A binder for this site on a bacterial thioredoxin family protein has to cover exposed hydrophobic side chains on a short helix and its neighbouring loops, while accommodating the charged residues and backbone polar groups among them. All structures here were computer models, and the binding outcomes were predicted from them rather than measured.

Target sequence: MTKFVKVFGPGCLKCETLYENVKKAAEELGIETFIEKVQDIKQMALFGVFKTPGLWIDGQVVSQGEVLSVEEIKKLLSK

Starting minibinder, 92 residues: GPKVFTKRDIRVMRILERIIEDWRRGGDPEEAIRRVLRVIRENDFDVLRHFIEHYFEKALKEGDLARMRKLLDDFAIFLAEALRRAEAQLAQ

At the start, the binder's fourth helix lay against target I41, K42, A45 and F50. Binder L48, in a loop, touched target I41, M44 and T52, while binder F51 on helix 3 met target P10, Q39 and I41. Each round was compared with the baseline, meaning the best design up to that point.

## Round 1: D9N

D9N left the modelled interaction about as strong as before. Neutralizing this aspartate on binder helix 1 removed its salt bridge to target K51, and the asparagine found no lasting partner. The ion pair apparently contributed little overall. The starting design remained the baseline.

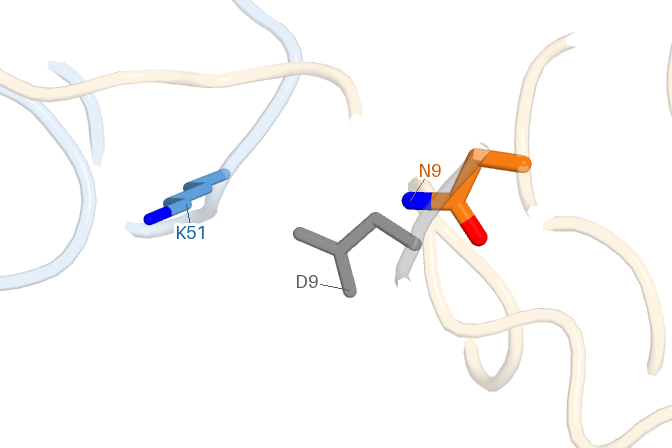
D9N beside target K51, with the old side chain in gray, the new one in orange and target residues in blue. Only one of the repeated predictions is pictured each time, with dashes for its possible hydrogen bonds; only those that persist from model to model count as bonds in the text.

## Round 2: H50D

With H50D, the modelled interaction got stronger. The histidine on helix 3 had made no consistent contact, whereas aspartate rested against target P10 and C12 and hydrogen-bonded to target T52. Binder Y55 also engaged target P10. A short hydrogen-bond acceptor may have suited this spot, and H50D was carried forward.

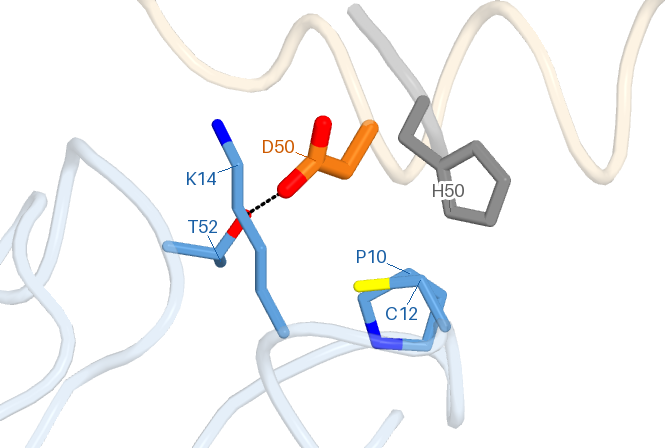
H50D with target P10, C12, K14 and T52.

## Round 3: F51A

F51A strengthened the predicted interaction further and joined the baseline. Alanine on helix 3 kept the ring's contact with target P10 but gave up target I41. Binder Y55 gained a hydrogen bond to the backbone of target Q39, and binder K3 and L48 picked up packing against target F50. Removing bulk may have let the surrounding surfaces settle together.

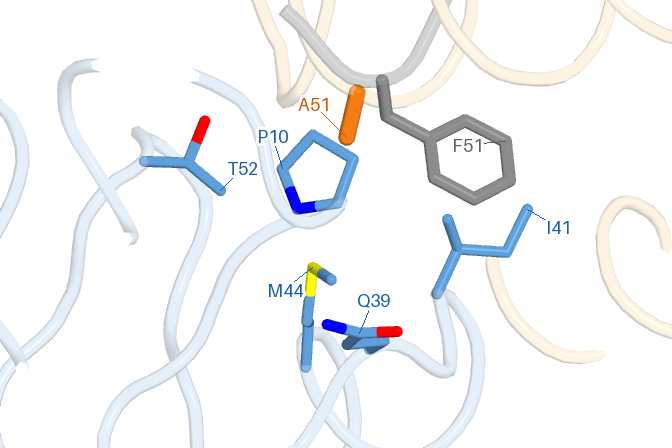
F51A among target P10, Q39, I41, M44 and T52.

## Round 4: F78Y

The modelled interaction weakened with F78Y, which was set aside. Either ring on helix 4 touched target A45 and F50, but with tyrosine, binder R85 lost its hydrogen bond to the backbone of target A45, and binder E81 left target L46. The added hydroxyl was probably a poor match for this nonpolar patch.

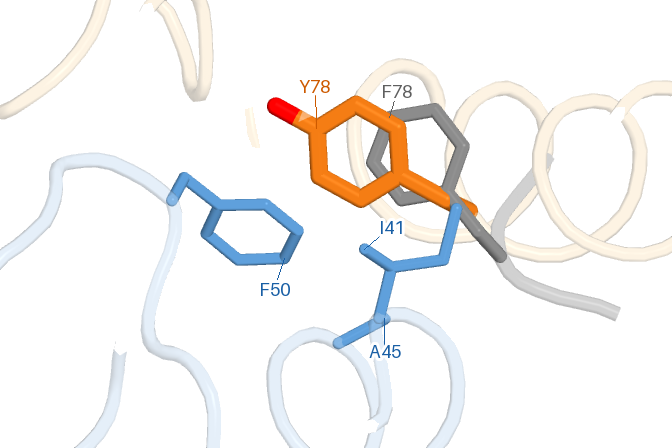
F78Y with target I41, A45 and F50.

## Round 5: D50P

D50P gave a weaker computed interaction, so aspartate stayed. In the baseline, binder D50 by now only grazed target T52, and proline just brushed target P10 and T52. Such light contacts did not explain the loss, though proline's constrained backbone could have disturbed helix 3.

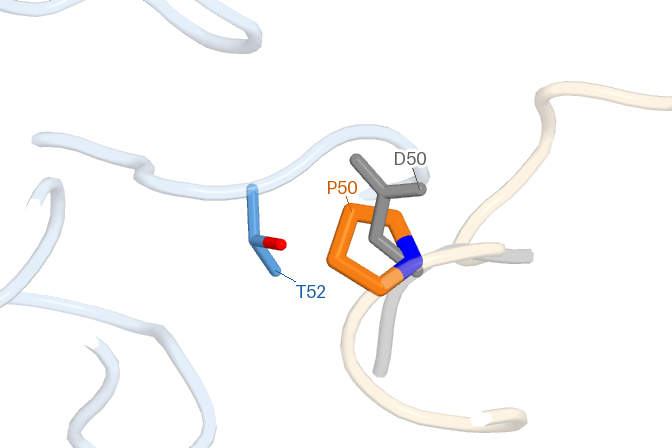
D50P next to target T52.

## Round 6: K70R

K70R made no appreciable difference to the predicted interaction and was not kept. The lysine on helix 4 had sat near target K42, another positive charge, while arginine had no persistent target contact. Any repulsion relieved was presumably small.

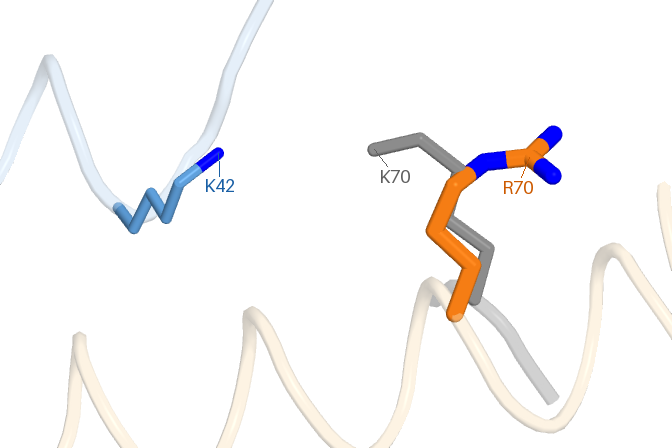
K70R with target K42.

## Round 7: D74T

After D74T, the modelled interaction was weaker, and the baseline stood. Threonine on helix 4 still lay against target I41 and K42 but could not form the aspartate's salt bridge to that lysine. The pairing seemed to be worth more than the cost of placing a negative charge near target D40.

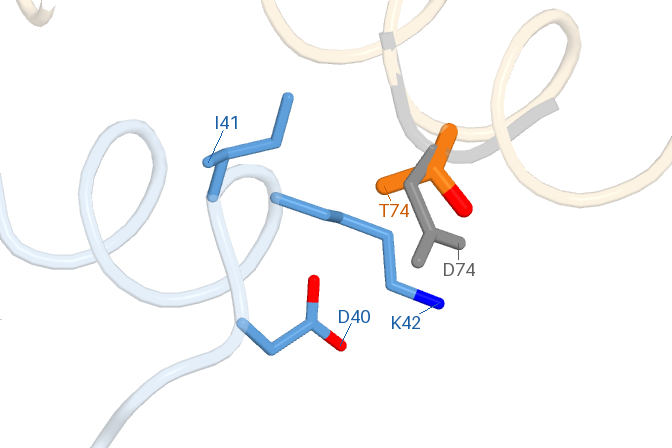
D74T facing target D40, I41 and K42.

## Round 8: F78I

The computed interaction held steady with F78I, and phenylalanine was retained. Isoleucine kept the contact with target A45 and exchanged target F50 for I41 and K42. Alongside the tyrosine result, this suggested that nonpolar character mattered more at binder position 78 than an aromatic ring.

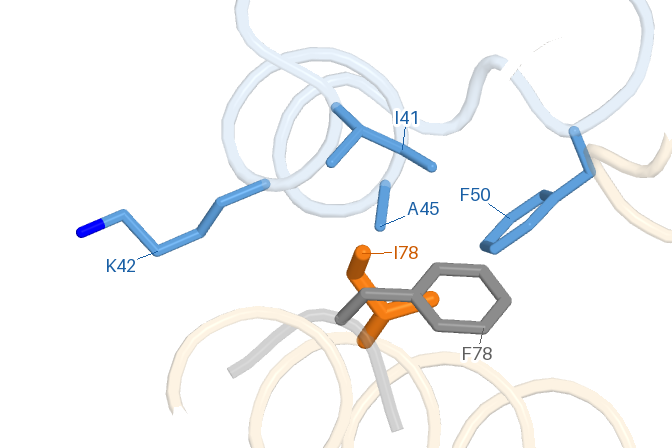
F78I with target I41, K42, A45 and F50.

## Round 9: L48Y

L48Y made the modelled interaction much weaker and was dropped. The loop leucine had nestled against target I41, M44 and F50, with a main-chain hydrogen bond to the last. Tyrosine preserved these, reached target T52 and hydrogen-bonded to the backbone of target I41. Binder K3, E81 and R85 lost contacts, however, so fitting the larger, more polar ring may have displaced other parts of the interface.

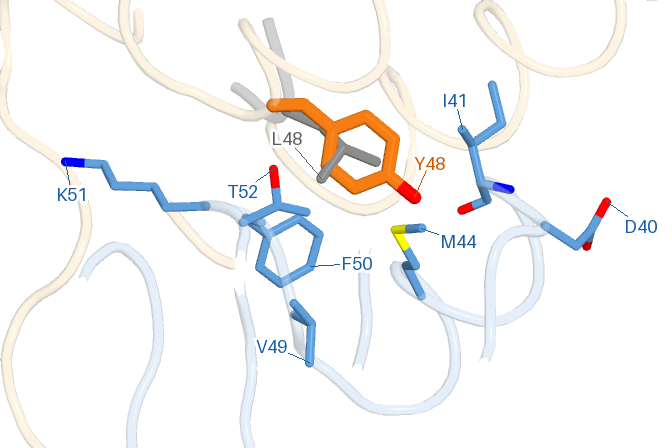
L48Y among target D40, I41, M44, V49, F50, K51 and T52.

## Round 10: A51V

With A51V, the predicted interaction was essentially unchanged. Valine reached beyond target P10 to I41 and M44, while binder Y55 and D74 lost their contacts with target I41. A small hydrophobic branch seemed to redistribute the packing without net benefit, and alanine stayed.

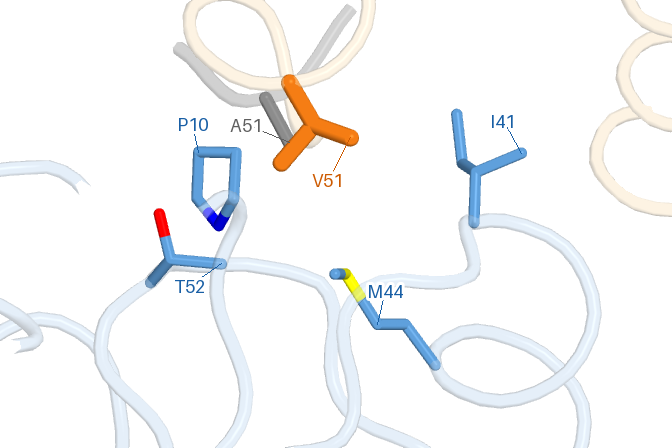
A51V with target P10, I41, M44 and T52.

## Round 11: A51Q

A51Q sharply weakened the modelled interaction and was discarded. Like valine, glutamine touched target P10, I41 and M44. It also hydrogen-bonded to the backbone of target Q39, while binder Y55 switched from that backbone to the side chain. The likely cost was fitting a longer, polar residue into a tight, largely hydrophobic space.

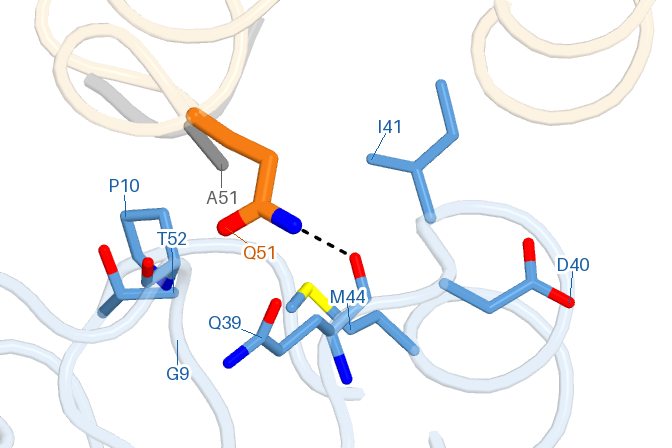
A51Q among target G9, P10, Q39, D40, I41, M44 and T52.

## Round 12: L71W

L71W neither strengthened nor weakened the computed interaction noticeably. Neither residue at this helix 4 position held a contact with the target, which probably explained the tolerance, although binder F78 gained one with target I41. The baseline kept leucine.

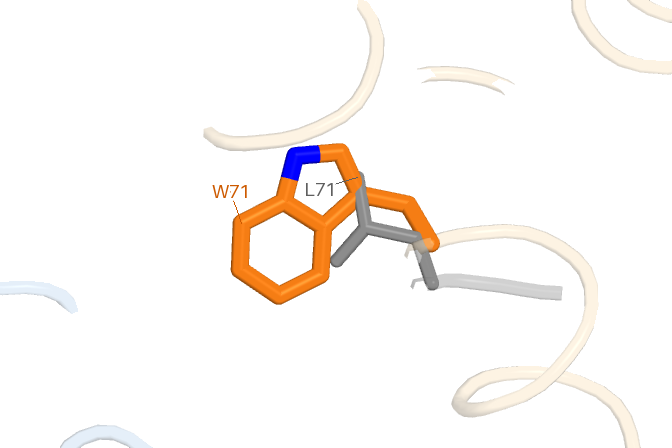
L71W, with no target residue near enough to be drawn.

## Round 13: D74W

The predicted interaction became far weaker with D74W, which was rejected. The complex could not be modelled reliably, so the tryptophan's contacts were unknown. Losing the charge that paired with target K42 would fit the threonine result, and crowding near target I41 may have added to the penalty.

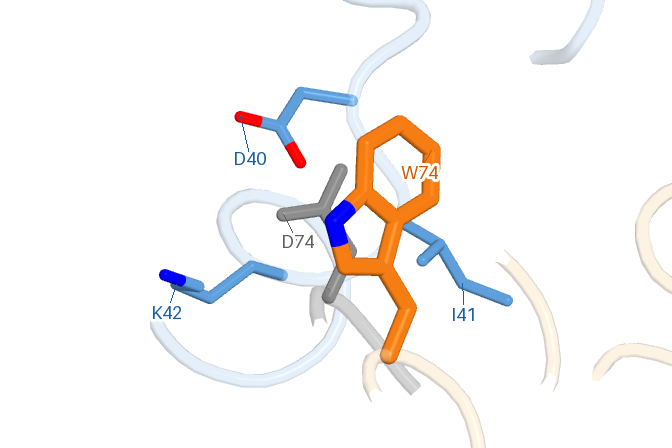
D74W with target D40, I41 and K42.

## Round 14: L48V

L48V left the modelled interaction at about the baseline's strength and was not adopted. Valine no longer reached target I41 or M44, but it kept both the packing and the main-chain hydrogen bond with target F50. Binder F78 gained contact with target I41, perhaps compensating for the shorter side chain.

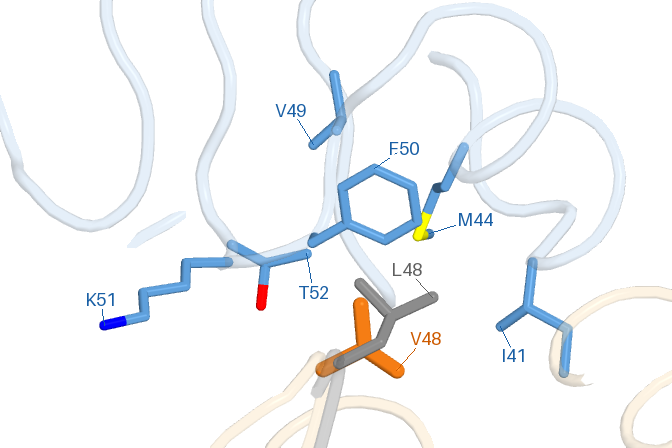
L48V among target I41, M44, V49, F50, K51 and T52.

## Round 15: L48R

L48R produced a much weaker computed interaction, and leucine remained. No trustworthy binding arrangement emerged to show where arginine would lie. A long, charged side chain was plausibly ill suited to the leucine's place among target I41, M44 and F50, where only aliphatic residues had fared well.

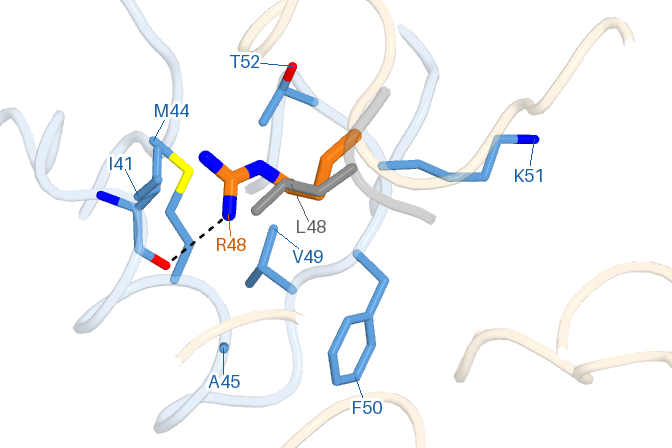
L48R with target I41, M44, A45, V49, F50, K51 and T52.

## Round 16: K3Y/E81T

Together, K3Y/E81T made the modelled interaction much stronger, and both mutations entered the baseline. In the binder's N-terminal loop, lysine had touched target F50, whereas tyrosine lay against target F50 and K51. On helix 4, threonine kept the glutamate's contact with target A45 but not L46, and binder F78 gained target I41.

An aromatic ring may have covered the target loop better while removing a positive charge near target K51. Threonine may have spared a carboxylate from sitting on a nonpolar surface. Neither mutation was tried alone, so the gain could not be assigned to either.

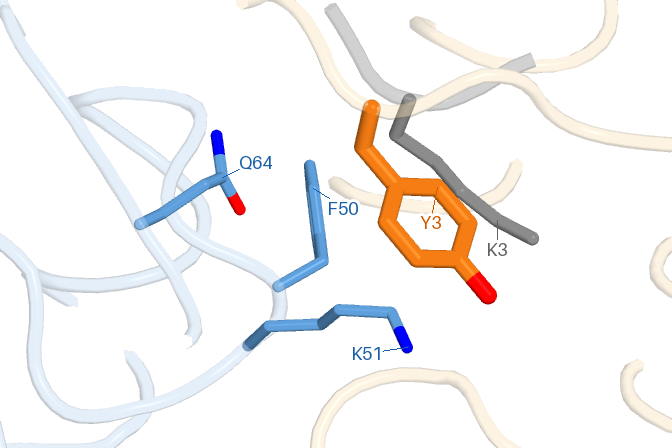
K3Y with target F50, K51 and Q64.

## Round 17: I77E

I77E had little effect on the predicted interaction and was not carried forward. Both side chains on helix 4 leaned against target K42, and binder T81 gained a contact with target L46. Glutamate formed no salt bridge with the lysine, so merely bringing an opposite charge close appeared insufficient.

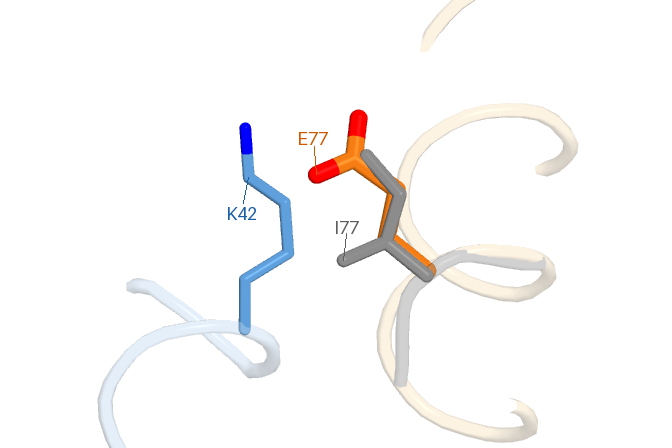
I77E beside target K42.

## The best design and what the target favored

The best design carried K3Y/H50D/F51A/E81T. Its interface was modelled with confidence, and its predicted interaction was far stronger than that of the start.

Final sequence: GPYVFTKRDIRVMRILERIIEDWRRGGDPEEAIRRVLRVIRENDFDVLRDAIEHYFEKALKEGDLARMRKLLDDFAIFLATALRRAEAQLAQ

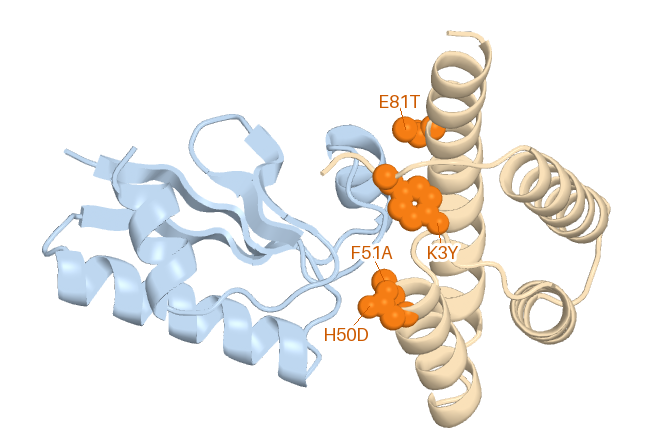
The whole final complex, with the target in pale blue, the binder in pale orange and side chains that differ from the start as orange spheres.

The predictions favored nonpolar cover over target I41, M44, A45 and F50. That meant leucine or valine at binder position 48, with its backbone bonded to target F50, and phenylalanine or isoleucine at binder position 78. Binder F5, V47, F75 and A82 added to this cover but were never varied. Tyrosine at binder position 3 and threonine at 81 were favored as a pair.

Near target P10, the models preferred a small nonpolar residue, alanine or valine, at binder position 51, and aspartate over histidine or proline at 50. At binder position 74 they favored an aspartate paired with target K42, while the mutations tried at binder positions 9, 70, 71 and 77 mattered little.

The predictions argued against large polar or charged residues at binder position 48, phenylalanine or glutamine at 51, tyrosine at 78, and loss of the carboxylate at 74. Around the hydrophobic patch, an extra hydrogen bond did not appear to make up for a side chain of unsuitable size or polarity.